Scientist: A tyrosine sits on a strand of our target, a SnoaL-like domain-containing protein from Alphaproteobacteria, offering both an aromatic face and a hydroxyl. Facing it is an 84-residue minibinder.

The target sequence is MKKEQIEHIADQFFAAVESGDLDALVANYHPDVRIWHSRDEADTDIAQSKELLSVFFERVSERKYEILRREYFDGGFVQEHVVHGVMQDGSRFKLPVGFLCHVDENGLIRRIAEYCDSNKSPLRGLRQDHTPANTEASS

The starting binder is QKTVEELEEELAALVSGQSSAAKAVVRLLLKRPKEDPDDDDDTTTSNFLAMVKFLFKEEGGSPDSFRDFVRIFVEFRSAARRSN

Folding the sequences together gives this model.
């Protein structure tokens, strides 16, 4: 895949994230995508990723991605960026992120690895450490 | 003592058999221009070092190769401070 095609995929992906368009964002995923988050130290599949993204859009009312650097490689890109966000209560955050993305020959995202300080993440407190059938009794 | 350029060459050699992804992450690590003391540069460094570890593991690199990479990277940062 040519660099210009990967650049277009990356730009469309982050535009979908900034606009909060979950359908457009997920349309970039291969059905078998695996998404690693250092926050959880775990991979997620497409359904789990959609759930996390839904919570992210619910908690964060405004999003801006300041791209500091991006390097392209054969089959993907690596990026350094800062997420500037506004929480539902109006408070603001800045989250430095390392983002590694692989795309397949059809331009679909197959692998993401995202690295950030979990204490600064708007998703802190969400974990992939329980079984799907495990239900907490507390509210 | 080794120069910054010699240490960069050693780091490049350690990833020469790895993917273009691993090489791109290492290029970002070595070209870090930030000198802002209020930014936690260690967080950015930690993020990209974790990516190198991830890629070595995924690509069949040995844990010894990553240990060597980290050792030489620490020496590189030390040399970069000296060459002020």
């Amino acid at each position: 895949m040519k660099k210009e095609q990967i650049e277009h995929i990356a730009d469309q992906f982050f535009a979908a994230v900034e606009s909060g368009d979950l359908d457009a964002l997920v349309a970039n995923y291969h059905p078998d995508v695996r998404i690693w988050h250092s926050r959880d130290e775990a991979d997620t599949d497409i359904a789990q990723s959609k759930e996390l993204l839904s919570v992210f859009f619910e908690r964060v009312s405004e999003r801006k991605y300041e791209i500091l650097r991006r390097e392209y490689f054969d089959g993907g890109f690596v990026q350094e960026h800062v997420v500037h966000g506004v929480m539902q209560d109006g408070s603001r955050f800045k989250l430095p992120v390392g983002f590694l993305c692989h795309v397949d020959e059809n331009g679909l995202i197959r692998r993401i690895a995202e690295y950030c300080d979990s204490n600064k993440s708007p998703l802190r407190g969400l974990r992939q450490d329980h079984t799907p059938a495990n239900t907490e009794a507390s509210s | 003592q080794k120069t910054v350029e010699e240490l960069e060459e050693e780091l490049a050699a350690l990833v020469s058999g790895q993917s273009s992804a691993a090489k791109a992450v290492v290029r970002l690590l070595l070209k870090r221009p930030k000198e802002d003391p209020d930014d936690d540069d260690d967080t950015t460094t930690s993020n990209f070092l974790a990516m190198v570890k991830f890629l070595f593991k995924e690509e069949g690199g040995s844990p010894d190769s990553f240990r060597d990479f980290v050792r030489i990277f620490v020496e590189f940062r030390s040399a970069a401070r000296r060459s002020n």

How do they meet?

Colleague: The binder's second helix lies along the target's Arg69, Glu71, Phe73 and Val78, while its third crosses Glu80, Gly98, Leu100 and that tyrosine, Tyr115. The structures and every predicted shift in binding come from computation, with no measurement to confirm them. Each trial mutates the incumbent, the best binder so far.

Scientist: What happens with Leu28 to Glu, Asn47 to Gly and Phe54 to Tyr?

Colleague: That ranks far worse, with no reliable placement on the target. Leu28 originally rests against the target's Arg69, Glu71 and Val78, Asn47 hydrogen-bonds to its Tyr115 backbone, and Phe54 meets its Arg111. A carboxylate near Glu71 may be repelled, and glycine may loosen the helix.

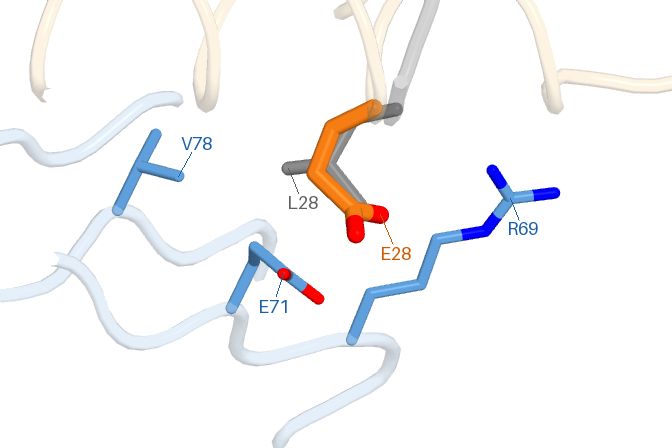
Leu28 to Glu near Arg69, Glu71 and Val78, with the old side chain gray, the new one orange and target residues blue. Dashes in these pictures mark polar contacts in a single prediction; the text goes by what most predictions agree on, which may be fewer bonds.

Scientist: And Arg32 to Asn, in a loop, with Phe48 to Pro in the third helix?

Colleague: The pair ranks worse. Position 32 only grazes the target either way, but Phe48 covers its Val78, Gln79, Glu80 and Gly98, whereas proline just brushes Glu80. The binder's Met51 also loses the target's Phe99 and Leu100. Losing the ring and straining the helix probably both hurt.

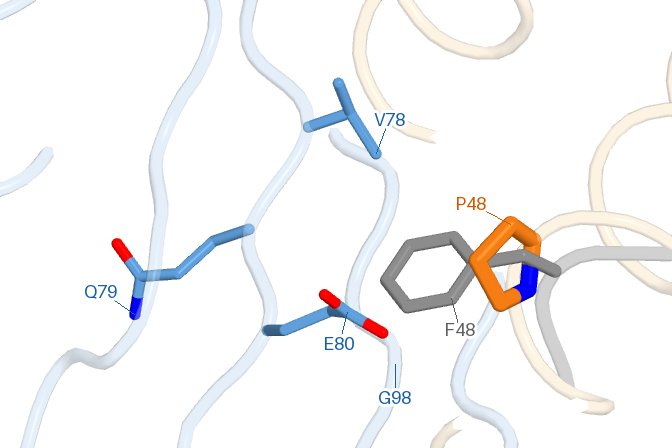
Phe48 to Pro beside the target's Val78, Gln79, Glu80 and Gly98.

Scientist: How about Lys31 to Met, Thr44 to Glu and Asn47 to Asp?

Colleague: They rank about the same, though the pose shifts. Met31 keeps a backbone hydrogen bond to the target's Arg69 and now leans on it too. Glu44 gives up threonine's contact with the target's Glu80, and Asp47 loses the bond to Tyr115. Gains and losses may cancel, and the incumbent stays.

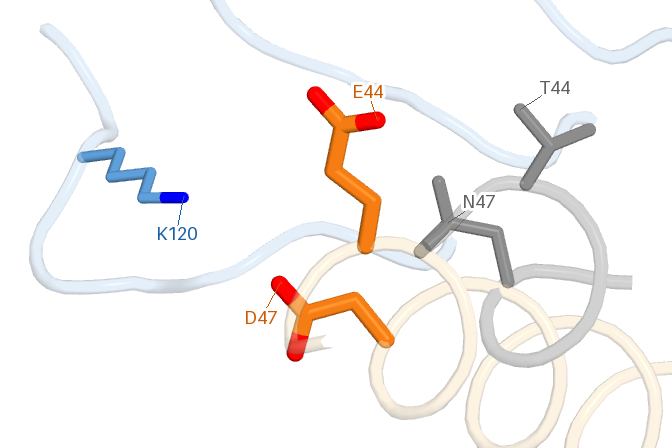
Asn47 to Asp and Thr44 to Glu with the target's Lys120, the old binder laid onto the new pose.

Scientist: What do Ala50 to Ser and Ser62 to Pro do?

Colleague: The ranking hardly moves, so neither is kept. Serine, nearly as small as alanine, sits against the target's Tyr115 just as alanine does. Loop position 62 has no lasting target contact in either form.

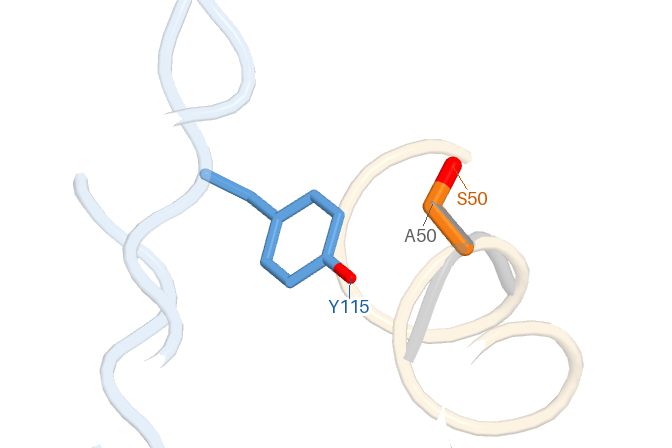
Ala50 to Ser beside the target's Tyr115.

Scientist: Take Val25 to Pro, Arg27 to Leu and Leu55 to Pro.

Colleague: Far worse in rank, and the binder finds no dependable pose. In the incumbent, Val25 meets the target's Val78, Arg27 forms a salt bridge with its Glu71, and Leu55 meets its Leu100. Leucine cannot make that bridge, and proline, lacking a backbone NH, may disrupt both contacting helices.

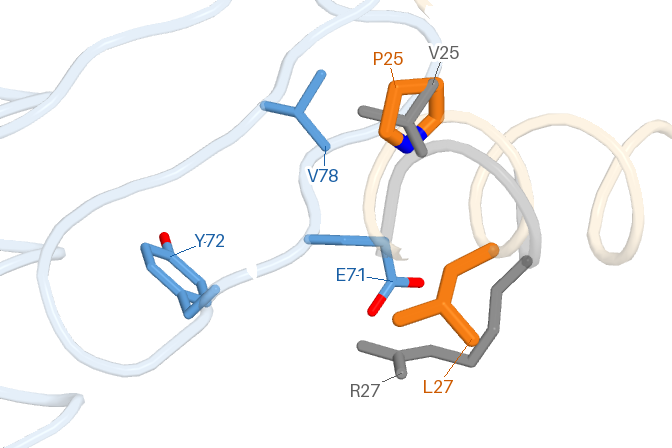
Arg27 to Leu and Val25 to Pro near the target's Glu71, Tyr72 and Val78.

Scientist: Where does Leu28 to Asp with Phe54 to Gln land?

Colleague: It ranks far worse, without a trustworthy pose. Aspartate puts a short, charged group where leucine covers the target's Val78 beside Glu71, and glutamine removes the ring next to its Arg111. I suspect the acid, though neither mutation is isolated.

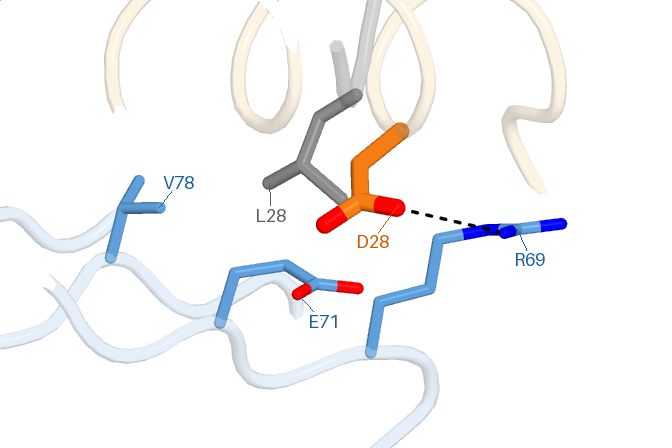
Leu28 to Asp near the target's Arg69, Glu71 and Val78.

Scientist: Suppose we make Ala24 to Gly, Leu28 to Ala and Ala50 to Met.

Colleague: The result ranks far worse. Gly24 only skims the target's Phe73, where alanine sits snugly, and Ala28 keeps Glu71 but loses Arg69 and Val78. Met50 still reaches the target's Tyr115. The likely trouble is that the second helix now covers too little of the strands.

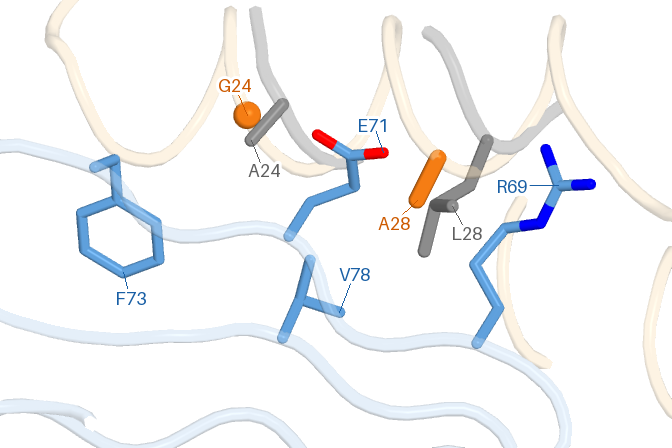
Leu28 to Ala and Ala24 to Gly facing the target's Arg69, Glu71, Phe73 and Val78.

Scientist: What about Ser20 to Val and Leu28 to His, both in the second helix?

Colleague: Together they rank worse. Valine cannot keep serine's hydrogen bond to the target's Asp74 backbone. His28 retains the target's Arg69 and hydrogen-bonds to Glu80, but leaves Glu71 and Val78. The polar bond seems a poor trade for leucine's nonpolar fit.

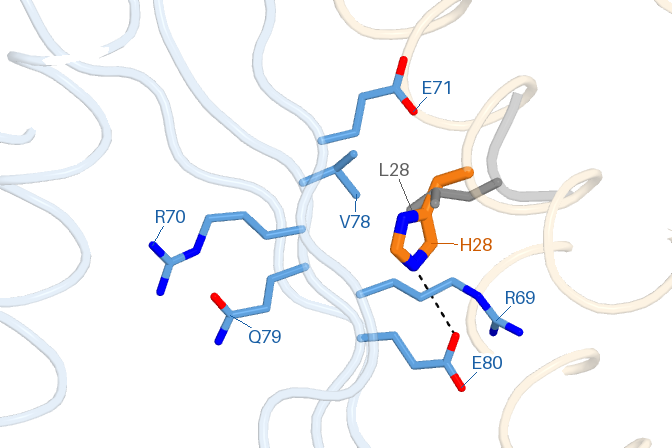
Leu28 to His near the target's Arg69, Glu71, Val78 and Glu80.

Scientist: And Lys34 to Glu with Phe48 to Lys?

Colleague: This trial ranks worse. Loop position 34 holds no stable contact before or after. Lys48 gains a salt bridge with the target's Glu80 but abandons Val78, Gln79 and Gly98, and the binder's Met51 again loses Phe99 and Leu100. Glycine has no side chain, so that patch probably needs a broad ring to cover it.

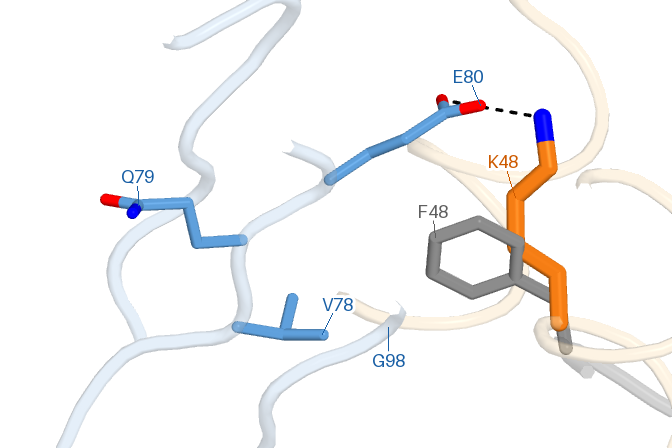
Phe48 to Lys beside the target's Val78, Gln79, Glu80 and Gly98.

Scientist: How do Lys53 to Arg and Lys57 to Arg fare?

Colleague: They rank better, and the variant becomes the incumbent. Both mutations preserve positive charge, and neither position touches the target steadily before or after, so the contacts don't explain the gain.

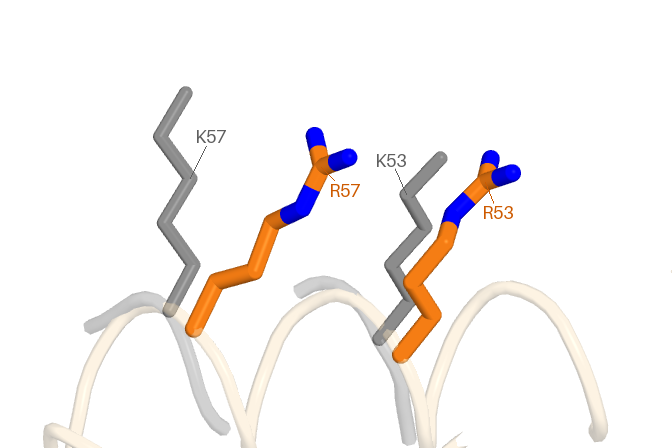
Lys53 to Arg and Lys57 to Arg, with no target residue close enough to draw.

Scientist: What comes of Lys31 to Arg, Thr44 to Val and Phe54 to Asn?

Colleague: That set ranks better, and all three carry forward. Phe54, by now only brushing the target's Arg111 and Tyr115, becomes an asparagine that hydrogen-bonds to Tyr115. Val44 keeps threonine's contact with the target's Glu80. Arg31 loses the backbone bond to the target's Arg69, and the binder's Ser20 loses its bond to Asp74. The new tyrosine bond may outweigh those losses, but the credit belongs to the set.

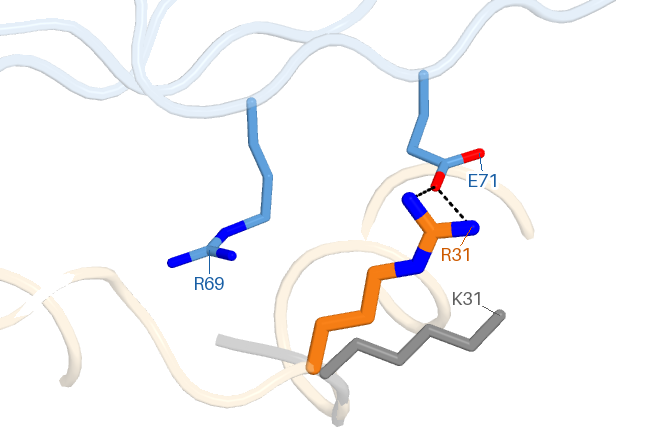
Lys31 to Arg near the target's Arg69 and Glu71.

Scientist: Now Ser20 to Asp and Asn47 to Leu?

Colleague: The pair ranks better and gives us a new incumbent. Leu47 trades asparagine's backbone hydrogen bond for nonpolar contact spanning the target's Tyr115 and Cys116. Asp20 settles against the target's Phe73, which serine only grazes, despite a like charge nearby on Asp74. The binder's Leu28 also reaches the target's Glu80, and Val44 reaches Pro96. Broader coverage plausibly explains the gain.

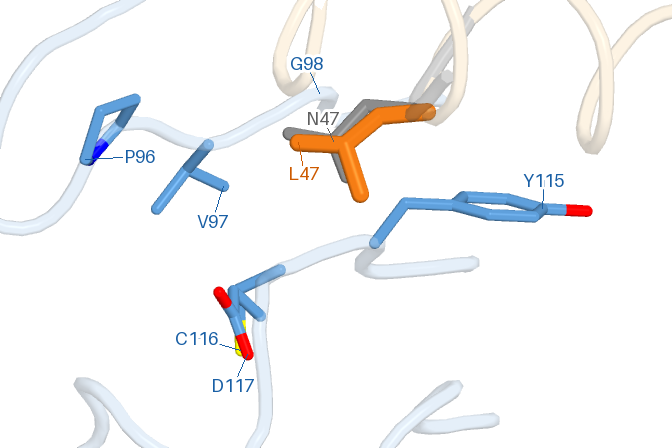
Asn47 to Leu near the target's Pro96, Gly98, Tyr115 and Cys116.

Scientist: What about Asp20 to Phe with Ala24 to Leu?

Colleague: It ranks far worse. Phe20 makes only glancing contact with the target's Phe73, while Leu24 spreads beyond Phe73 to Glu71 and Val78. The binder's Arg27 loses its close fit against the target's Glu71 and its hydrogen bond to the Tyr72 backbone. Though contacts appear elsewhere, the extra bulk may unseat this helix.

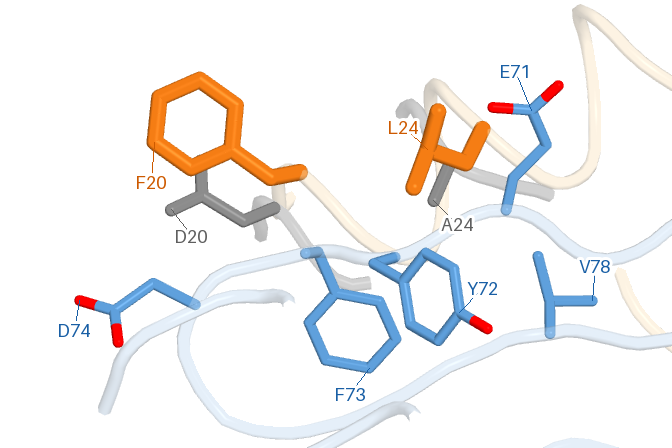
Ala24 to Leu and Asp20 to Phe near the target's Glu71, Tyr72, Phe73, Asp74 and Val78.

Scientist: And Val15 to Thr in the first helix, with Glu35 to Asp in a loop?

Colleague: They rank level with the incumbent, which stays. Both are conservative mutations at positions with no lasting target contact. The binder's Asp20 slips off the target's Phe73 at no evident cost.

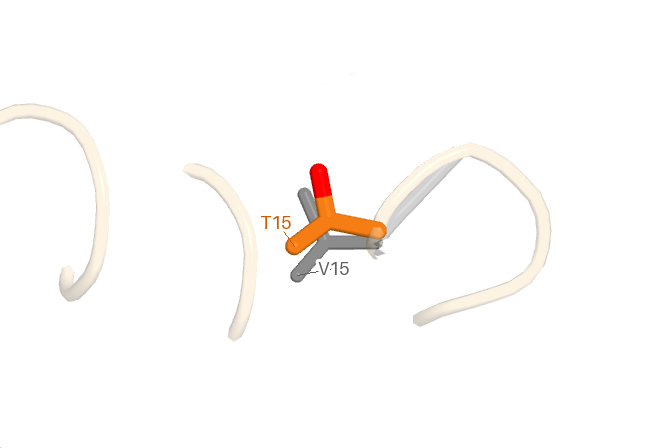
Val15 to Thr, with no target residue near enough to show.

Scientist: What do the binder's Asp36 to Asn and Asn84 to Ala bring?

Colleague: No real change in rank, and neither is adopted. Neither loop position engages the target steadily, before or after. The binder's Arg32 loses its close fit against the target's Glu80, apparently without consequence.

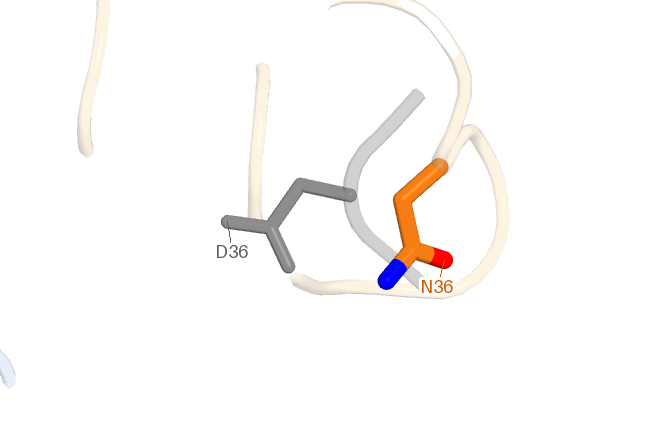
The binder's Asp36 to Asn, with no target residue within drawing range.

Scientist: Consider Ala24 to Ile, Leu28 to Glu and Met51 to Ala.

Colleague: That ranks far worse, and no credible pose emerges. Isoleucine adds bulk by the target's Phe73. Glutamate replaces a leucine lying between its Glu71 and Glu80, where repulsion is likely. Alanine removes the long chain spanning its Val78, Gly98, Leu100 and Tyr115. Any of these could be responsible.

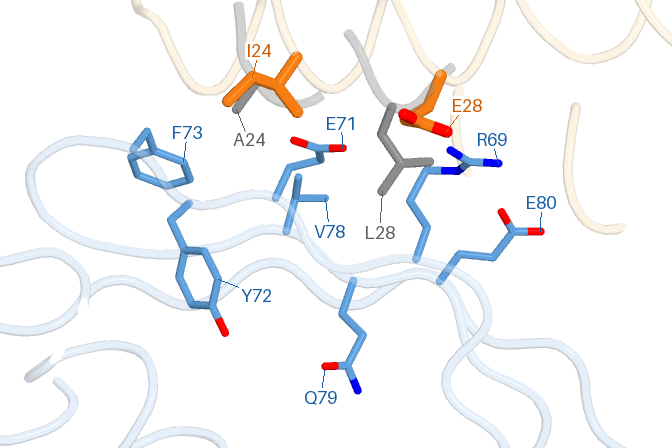
Leu28 to Glu and Ala24 to Ile near the target's Arg69, Glu71, Phe73, Val78 and Glu80.

Scientist: How about Met51 to Ala, Asn54 to Val and Leu55 to Lys, all in the third helix?

Colleague: The trio ranks far worse. Ala51 keeps the target's Tyr115 but loses Val78, Gly98 and Leu100. Val54 cannot hydrogen-bond to the tyrosine, and Lys55 merely skims the target's Leu100 and His102, where leucine rests on Leu100. The nonpolar patch is probably left underfilled.

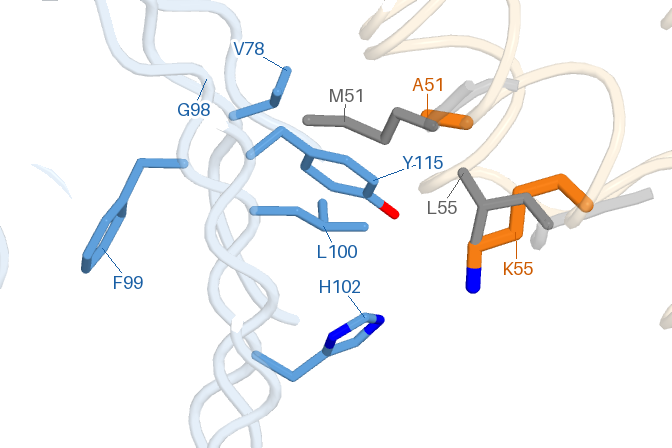
Met51 to Ala and Leu55 to Lys near the target's Val78, Gly98, Leu100, His102 and Tyr115.

Scientist: And Ala24 to Gln, Met51 to Arg and Leu55 to Val?

Colleague: This ranks far worse, with the binder's placement uncertain. Glutamine is large and polar for the spot by the target's Phe73, arginine brings charge to methionine's nonpolar patch, and valine may fall short of the target's Leu100. Without a reliable pose, those remain inferences.

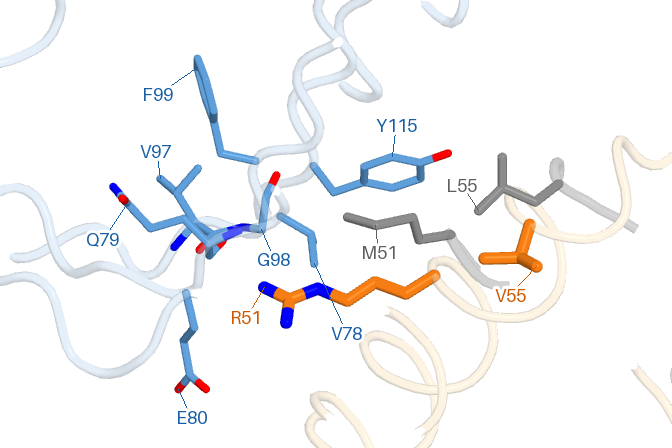
Met51 to Arg and Leu55 to Val, laid onto the earlier pose, near the target's Val78, Gly98, Phe99 and Tyr115.

Scientist: What about Lys34 to Glu with Gly61 to Ser?

Colleague: The rank is essentially unchanged, so the incumbent remains. Neither loop position makes steady target contact in either form. Since Lys34 to Glu looks harmless here, Phe48 to Lys is the likelier cause of the earlier drop when those two came together.

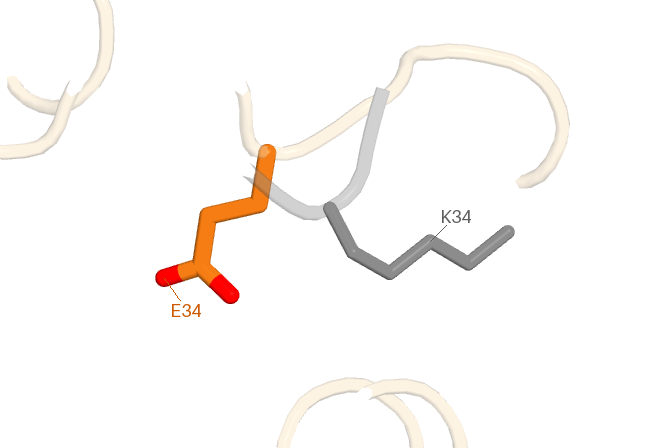
Lys34 to Glu, with no target residue close enough to appear.

Scientist: Which design comes out best overall?

Colleague: The one carrying Ser20 to Asp, Lys31 to Arg, Thr44 to Val, Asn47 to Leu, Lys53 to Arg, Phe54 to Asn and Lys57 to Arg. It ranks far better than the start, with a confidently predicted interface.

Its sequence is QKTVEELEEELAALVSGQSDAAKAVVRLLLRRPKEDPDDDDDTVTSLFLAMVRNLFREEGGSPDSFRDFVRIFVEFRSAARRSN

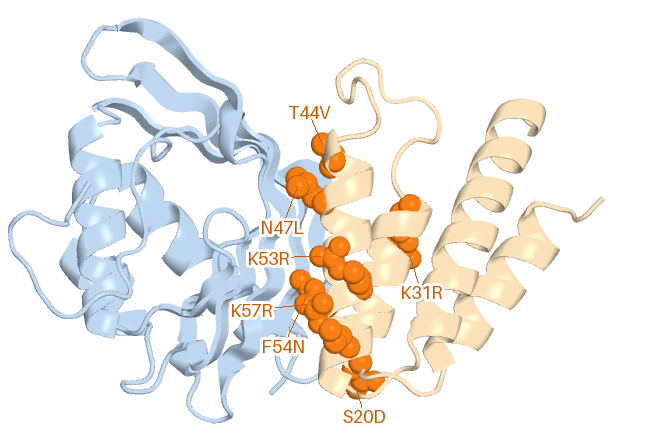
The whole final complex, with the target pale blue, the binder pale orange and side chains that differ from the start as orange spheres.

Scientist: So what does this target want from a binder?

Colleague: The predictions favor two intact helices laying nonpolar side chains across its strands. The binder's Leu28 covers the target's Val78 and its charged neighbors, Phe48 lies over Gly98 and Glu80, Met51 stretches from Val78 to Leu100 and Tyr115, and Leu55 meets Leu100. Small binder residues, Ala21 and Ala24, suit the target's Phe73. Around its Tyr115, the favored arrangement is Leu47 for nonpolar contact, a small residue at 50 and Asn54 for a hydrogen bond. At the edge, the binder's Arg27 and Arg31 pair with the target's Glu71, and Arg32 with Glu80.

Because the mutations come in groups, these preferences are inferred. The predictions argue against proline in the contacting helices, bulk or glycine at binder position 24, and charged or shrunken side chains at 28, 48, 51 and 55, even when the replacement offers a new salt bridge.